Designing a minibinder against a cupin domain-containing protein

The target is a cupin domain-containing protein from Pseudomonadota: MSLAPQKFSKGPYSATNPNCRFMNRSPKGAWTAPILMEWELTGESVTDEHVHDEFAYVIEGKLFVEADGVTVEANAGDTVCVPAGALGRYSAPEYARILGVYAPNPSGIPAKSNTYAKISGQGDSVQKPT

The starting binder is a helical design of 64 residues: SKEEAEEYKRQMRELLKKIREKNPEVASKLVDAFDEEVGEESDDPEELKRFLQKVQRAARKLFA

Computed backbone of the complex, before any changes:
């Protein structure tokens, strides 16, 4: 293995997921080094569950991260970890662009639930009493 | 060619996005099948085209 620095550019879009660009490799099978990707949400949410930790550094915008009944708001510059085994939901009602890091998965157990959903572009208007 | 493979991938991404907006479970199953049968690293236009056709059939059934 070379000890020289390796550069990974922002890679192409995933063949199946327009939200995601993997930098160093795709998350198929087992891996012992972290996997980095850039991903984004625009008026949508994604729910998944991994056997490895997932870190999300918010490059731009605002992201809400929910797991174990707790929701955390992350703004540009913040990092959130969804720990191994948690059912995580990431939401960006407007927009978020994220540097994602998958911690090692030496077992190769695949993710469960990778489900995207649109968030209503506006909340329903509250009926006014007047 | 590599250009053909990239075009099939582009069409696949766009169509899978539409499918997942309509029925996320169908889209998830198609993504799992892609990962098993083809894989992200493929640049083989023939296998990408065959899988794109599978996705197109699923879309026609879903939006019929």
């Amino acid at each position: 293995m070379s000890l020289a620095p390796q550069k990974f550019s922002k890679g192409p879009y995933s063949a199946t997921n327009p939200n995601c660009r993997f930098m160093n490799r795709s998350p198929k099978g087992a891996w012992t080094a972290p996997i980095l990707m850039e991903w984004e949400l625009t008026g949508e949410s994604v729910t998944d569950e991994h056997v490895h930790d997932e870190f999300a550094y918010v490059i731009e915008g605002k992201l809400f991260v929910e797991a174990d009944g707790v929701t955390v708001e992350a703004n540009a510059g913040d990092t959130v970890c969804v720990p191994a085994g948690a059912l995580g939901r990431y939401s960006a009602p407007e927009y978020a662009r994220i540097l994602g890091v998958y911690a090692p998965n030496p077992s190769g157990i695949p993710a469960k639930s990778n489900t995207y959903a649109k968030i209503s572009g506006q909340g329903d208007s509250v009926q006014k009493p007047t | 060619s590599k250009e053909e493979a990239e075009e099939y991938k582009r069409q696949m991404r766009e169509l899978l996005k539409k499918i997942r907006e309509k029925n996320p479970e169908v889209a998830s199953k198609l993504v799992d099948a892609f990962d098993e049968e083809v894989g992200e690293e493929s640049d083989d236009p023939e296998e990408l085209k065959r899988f794109l056709q599978k996705v197109q059939r699923a879309a026609r059934k879903l939006f019929a």

The site combines the target's loop residues Y13 to N19, R25 to K28, P110 and A111 with its strand residues F22, E44 and K112 to Y116. All structures and binding effects here are computed, not measured. The starting binder has no reliably predicted position on the target, and it serves as the running best until a substitution beats it.

Trial 1. With D to F at position 35, in helix 2, the binder is predicted to grip the target worse. A small acidic side chain becomes a large aromatic one, but neither version docks convincingly, so there are no contacts to explain the loss. D35 stays.

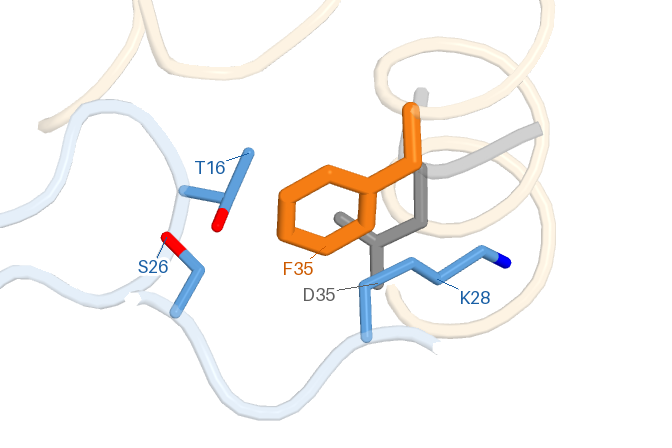
D to F at binder position 35 near target T16, S26 and K28, with the old side chain gray, the new one orange and the target's residues blue. Throughout, dashed lines are the polar contacts of just the one model drawn; the text follows the consensus of the predictions, so the two can differ.

Trial 2. In silico, L to Q at position 16, in helix 1, should raise affinity for the target. The leucine version has no dependable pose, whereas Q16 lies against the target's T16 and hydrogen bonds to its backbone. Loops often leave backbone groups exposed, and an amide can pair with them as leucine cannot, which probably helps fix the binder in place. Q16 is carried forward.

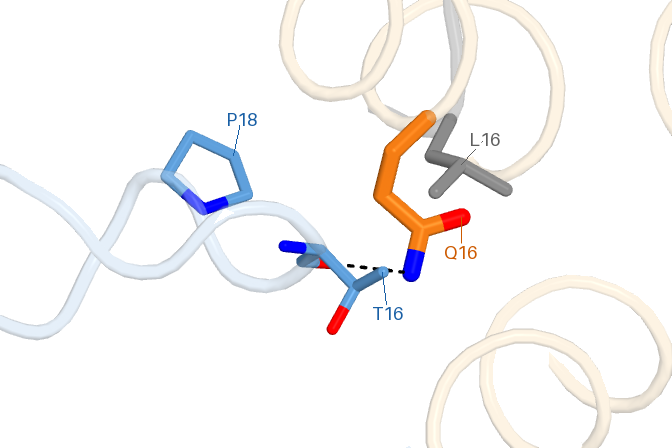
L to Q at binder position 16, with target T16 and P18.

Trial 3. Introduced into the running best, R to L at position 13, in helix 1, produces a predicted gain in binding. The arginine touches the target's Y13, S14, A15 and P18 and hydrogen bonds to the Y13 backbone. Leucine gives up Y13 and S14 to lie along A15, T16, N17 and P18, keeping the main-chain bond to A15. Binder M12 also reaches target T16, and a hydrogen bond to target K28 passes from the backbone of binder D35 to that of V38. A nonpolar side chain seems to suit the small hydrophobic surfaces of this loop, and L13 is kept.

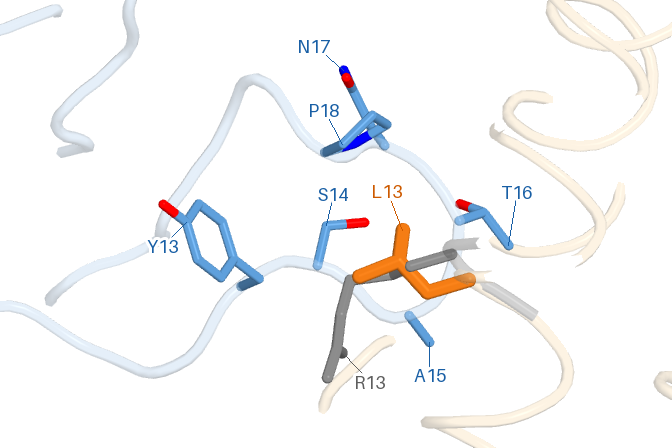
R to L at binder position 13, with the target stretch from Y13 to P18.

Trial 4. E to D at position 40, in the loop after helix 2, is a modelled improvement for binding. Both acids hydrogen bond to the target's S14 and to the backbone of A15. Aspartate stops packing against target F22 and S26, but its own backbone now bonds to S26, and binder E41 comes to rest on target R25. The shorter side chain may draw the binder's loop into a closer fit while preserving the same polar links. D40 joins the running best.

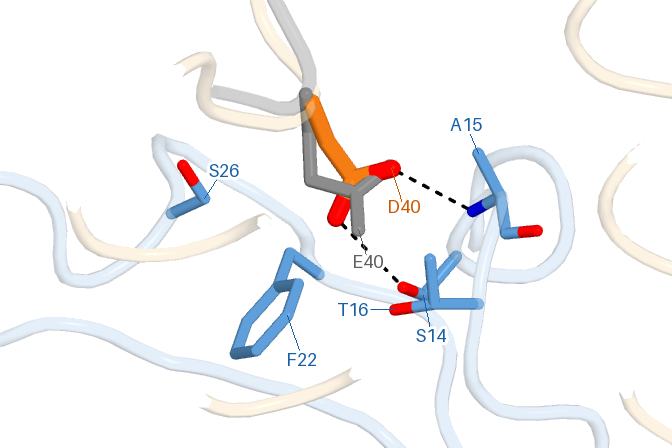
E to D at binder position 40, with target S14, A15, T16, F22 and S26.

Trial 5. With F to Y at position 51, in helix 3, the binder is expected to grip the target far worse. F51 only grazes the target's T16, yet adding a hydroxyl leaves the complex without a credible pose. So faint a contact does not explain the drop. Possibly the ring belongs to the binder's own core, where a polar group is hard to accommodate. F51 stays.

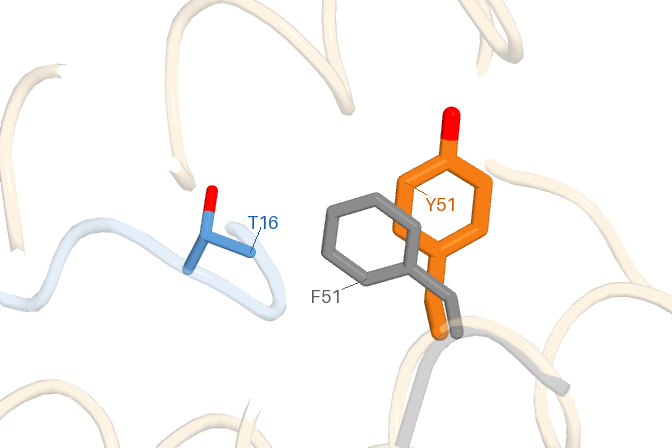
F to Y at binder position 51, overlaid on the earlier design's pose, with target T16.

Trial 6. In silico, D to V at position 32, in helix 2, should increase affinity. The aspartate hydrogen bonds to the target's N114 and the backbone of S113. Valine can do neither, but it rests against S113, and binder V31 now packs against N114. A charged group pays to shed its water on binding, so a compact nonpolar contact along this strand may be worth more than the hydrogen bonds it replaces. V32 is carried forward.

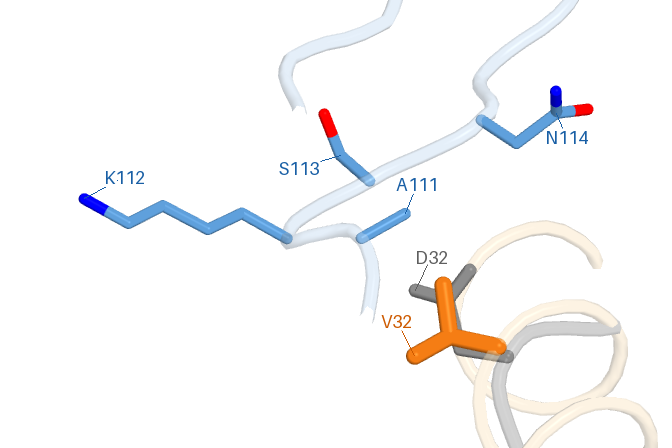
D to V at binder position 32, with target A111, K112, S113 and N114.

Trial 7. Introduced into the running best, S to G at position 28, in helix 2, produces no net change in predicted binding. The serine sits against the target's T115 and hydrogen bonds both to it and to the N114 backbone, while glycine merely brushes these residues. The bonds apparently add little, perhaps because water can serve the same partners. S28 is retained.

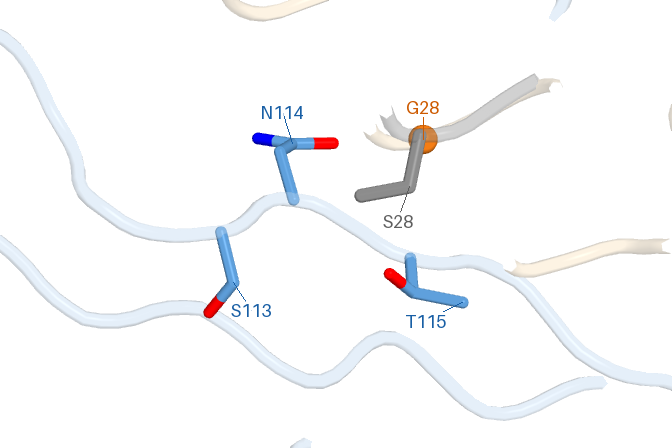
S to G at binder position 28, with target S113, N114 and T115.

Trial 8. L to V at position 13, in helix 1, is a large setback for computed binding. Valine keeps the main-chain bond to the target's A15 and still touches A15 and P18, but no longer reaches T16 or N17. Binder R20 also loses its hydrogen bond to N17. Being nonpolar is evidently not enough here: valine may be too short, and branching next to the backbone makes it a poorer helix residue. L13 stays.

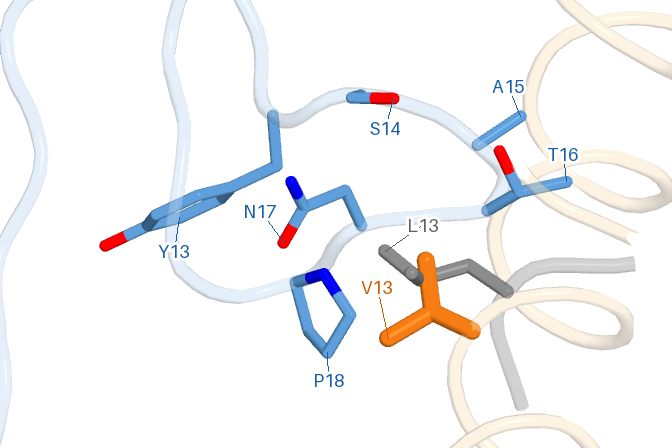
L to V at binder position 13, with target residues Y13 through P18.

Trial 9. With F to V at position 34, in helix 2, the predicted grip on the target is much weaker. The phenylalanine ring lies against the target's A15 and T16, and with valine the binder no longer settles into a trustworthy pose. The ring probably fills space between the binder and this loop that a small side chain leaves empty. F34 is kept.

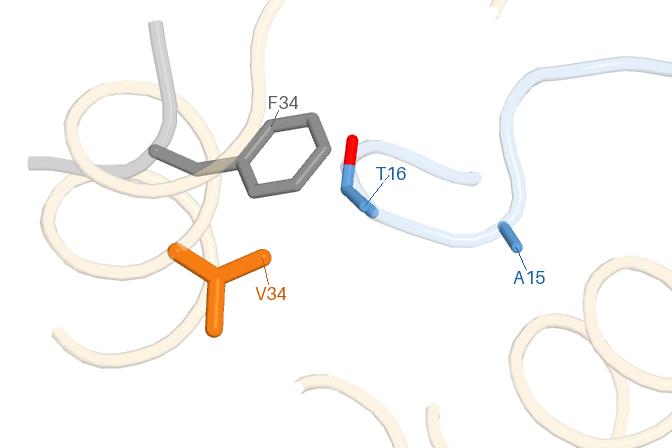
F to V at binder position 34, with target A15 and T16.

Trial 10. In silico, D to Q at position 35, in helix 2, should leave affinity about where it is. Either side chain leans on the target's P27, so the negative charge seems unnecessary. Both are polar and moderate in size, unlike the phenylalanine of trial 1, although that was tried on the starting binder. The running best keeps D35.

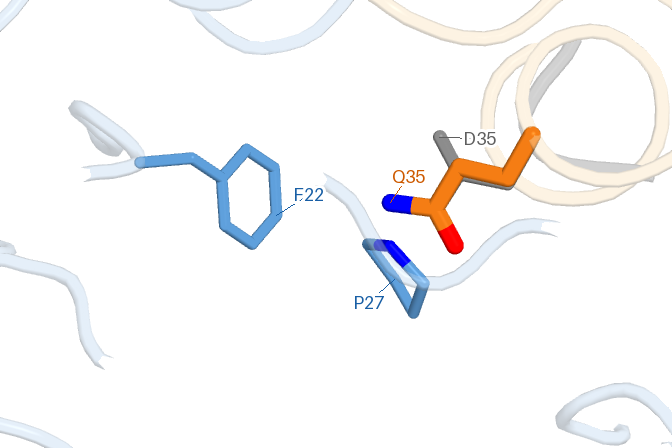
D to Q at binder position 35, with target F22 and P27.

Trial 11. Introduced into the running best, F to Y at position 34, in helix 2, makes little difference to modelled binding. Tyrosine covers the target's A15 and T16 as phenylalanine does, though binder M12 slips off A15 and binder L13 off T16. Taken with the valine result, this suggests that the large ring is what counts and that there is room for a hydroxyl. F34 remains.

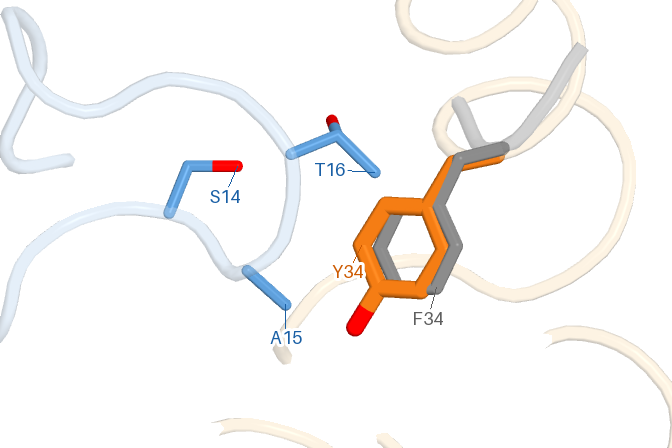
F to Y at binder position 34, with target S14, A15 and T16.

Trial 12. E to R at position 25, in helix 2, is predicted to be a neutral change for binding. The glutamate hardly reaches the target's T115, and arginine finds no lasting partner on the target. Binder L13 loses contact with target T16 at no evident cost. Tolerating a charge reversal suggests that position 25 mostly faces solvent. E25 stays.

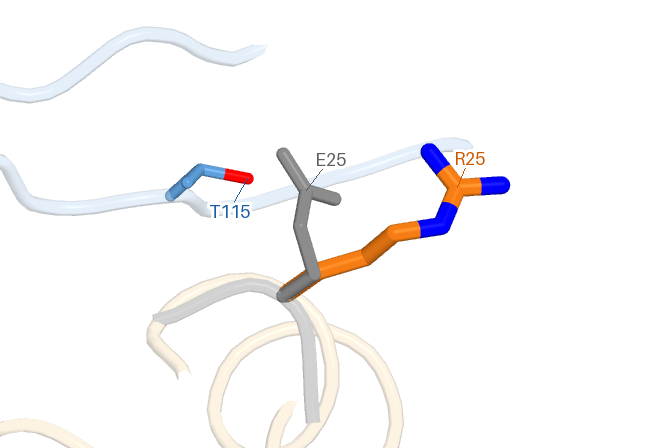
E to R at binder position 25, with target T115.

Trial 13. With E to P at position 36, in helix 2, the binder is predicted to hold the target far less well. The glutamate rests against the target's P110, whereas the proline variant has no well-defined placement. Proline lacks the backbone NH that a helix needs, so a likely cause is distortion of the helix carrying V32, F34 and V38. E36 is kept.

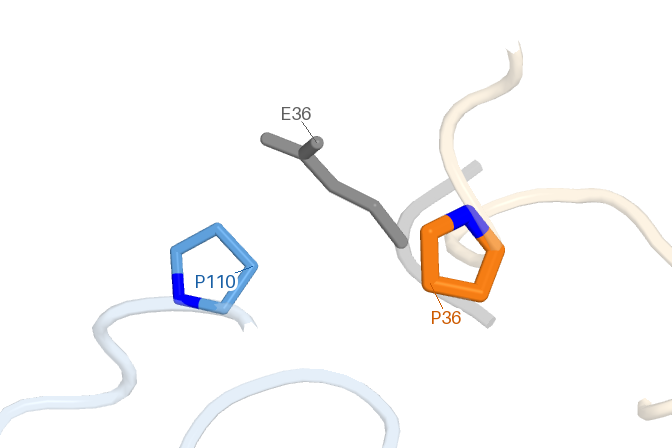
E to P at binder position 36, overlaid on the earlier design's pose, with target P110.

Trial 14. In silico, E to D at position 25, in helix 2, should not appreciably alter affinity. Both acids just skim the target's T115. Shortening this side chain matters as little as reversing its charge, which fits a position at the rim of the interface. The running best is unchanged.

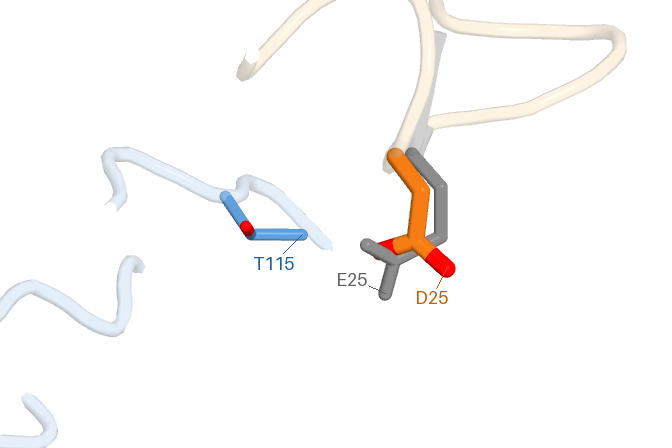
E to D at binder position 25, with target T115.

Trial 15. Introduced into the running best, L to M at position 13, in helix 1, produces no net change in expected binding. Methionine keeps the packing on the target's A15 and P18 and the main-chain bond to A15, and trades T16 and N17 for Y13. Binder V31 picks up target N17, while binder R20 loses its hydrogen bond there. Valine gives up the same contacts and fares much worse, so those losses alone cannot explain trial 8. The position seems to want an uncharged, helix-friendly side chain with enough reach. L13 stays.

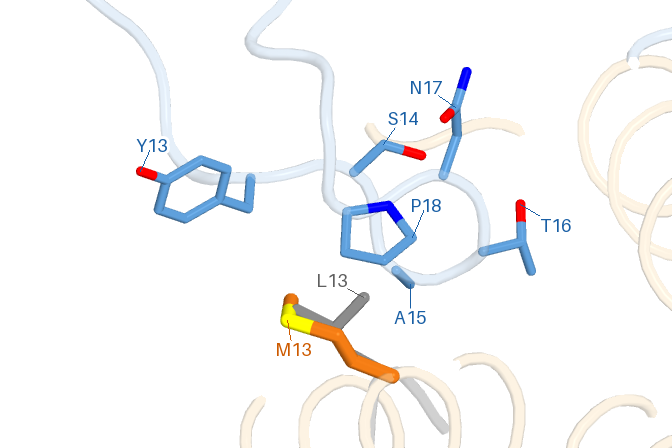
L to M at binder position 13, with the target loop from Y13 to P18.

Trial 16. E to R at position 41, in the loop after helix 2, is a major setback for predicted binding. The glutamate lies against the target's R25 and S26 and hydrogen bonds to both the side chain and backbone of S26. With arginine, no reliable pose emerges. It cannot accept hydrogen bonds as a carboxylate does, and its positive charge is probably unwelcome near target R25 and K28. E41 is retained.

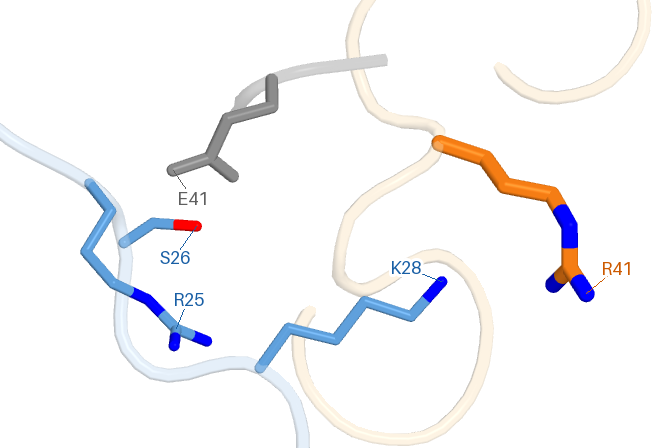
E to R at binder position 41, overlaid on the earlier design's pose, with target R25, S26 and K28.

Trial 17. With V to W at position 32, in helix 2, the modelled grip on the target is far worse. Valine sits on the target's S113, while tryptophan moves over to A111, packing there and hydrogen bonding to its backbone. Meanwhile, binder V31 loses target N114 and binder E36 loses target P110. The bulky ring may wedge the helix away from the strand. As in trial 6, the fit of the neighbors seems to outweigh hydrogen bonding at this position. V32 stays.

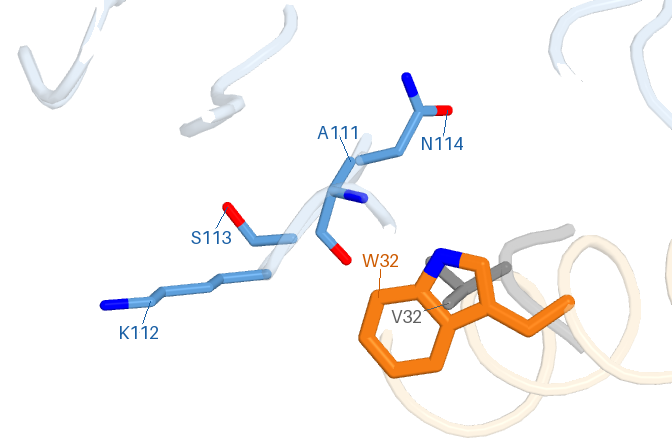
V to W at binder position 32, with the target stretch from A111 to N114.

Trial 18. In silico, R to L at position 20, in helix 1, should lower affinity sharply. The arginine hydrogen bonds to the target's N17 and N19 and packs against P18 and Y116. Leucine keeps only Y116, and binder L13 comes off target T16 and N17, although binder V31 gains N17. Since trial 15 tolerates losing the N17 bond, the damage probably reflects the combined loss of polar links and reach across this loop. R20 is kept.

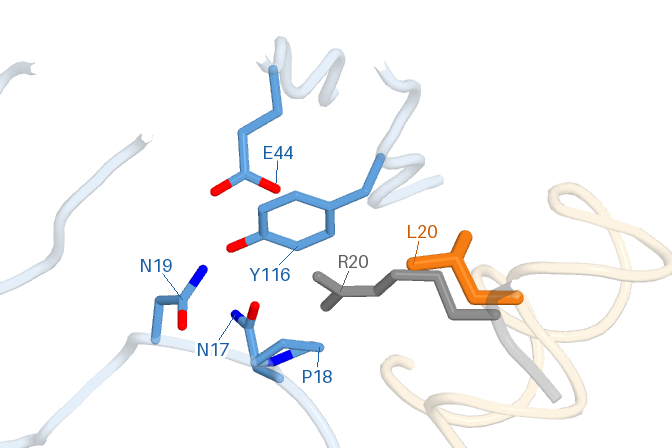
R to L at binder position 20, with target N17, P18, N19, E44 and Y116.

The best design overall is the one reached in trial 6, carrying L to Q at position 16, R to L at position 13, E to D at position 40 and D to V at position 32. It has a confidently modelled interface and is predicted to bind far better than the starting binder.

Its sequence is: SKEEAEEYKRQMLELQKKIREKNPEVASKLVVAFDEEVGDESDDPEELKRFLQKVQRAARKLFA

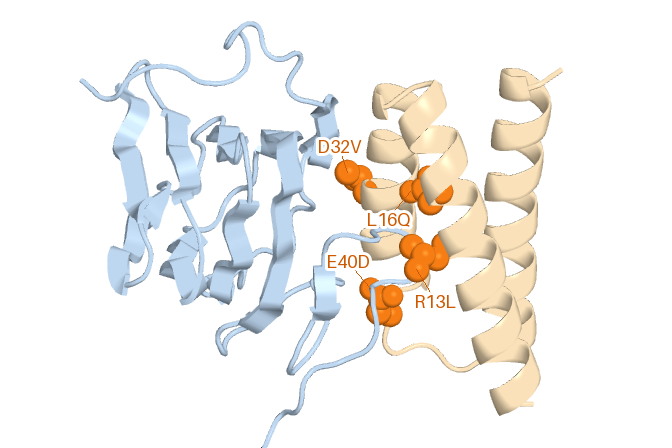
The whole final complex, with the target pale blue, the binder pale orange and the side chains that differ from the start shown as orange spheres.

The predictions favor a binder that wraps the target's S14 to N19 loop in a mix of nonpolar packing and hydrogen bonds. On the binder, that means leucine or methionine at 13, glutamine at 16 to pair with the target's T16 backbone, an aromatic ring at 34 over A15 and T16, and arginine at 20 reaching N17, N19 and Y116. The binder's loop does best with acids: aspartate at 40 for target S14 and A15, and glutamate at 41 beside R25 and S26. Against target S113, binder position 32 favors a small nonpolar side chain such as valine.

Binder positions 25 and 28 tolerate the substitutions tried, and 35 accepts aspartate or glutamine. The predictions argue against valine at 13 or 34, tryptophan at 32, phenylalanine at 35, proline at 36, a positive charge at 41 and leucine at 16 or 20. They also favor keeping phenylalanine over tyrosine at 51, even though it scarcely meets the target.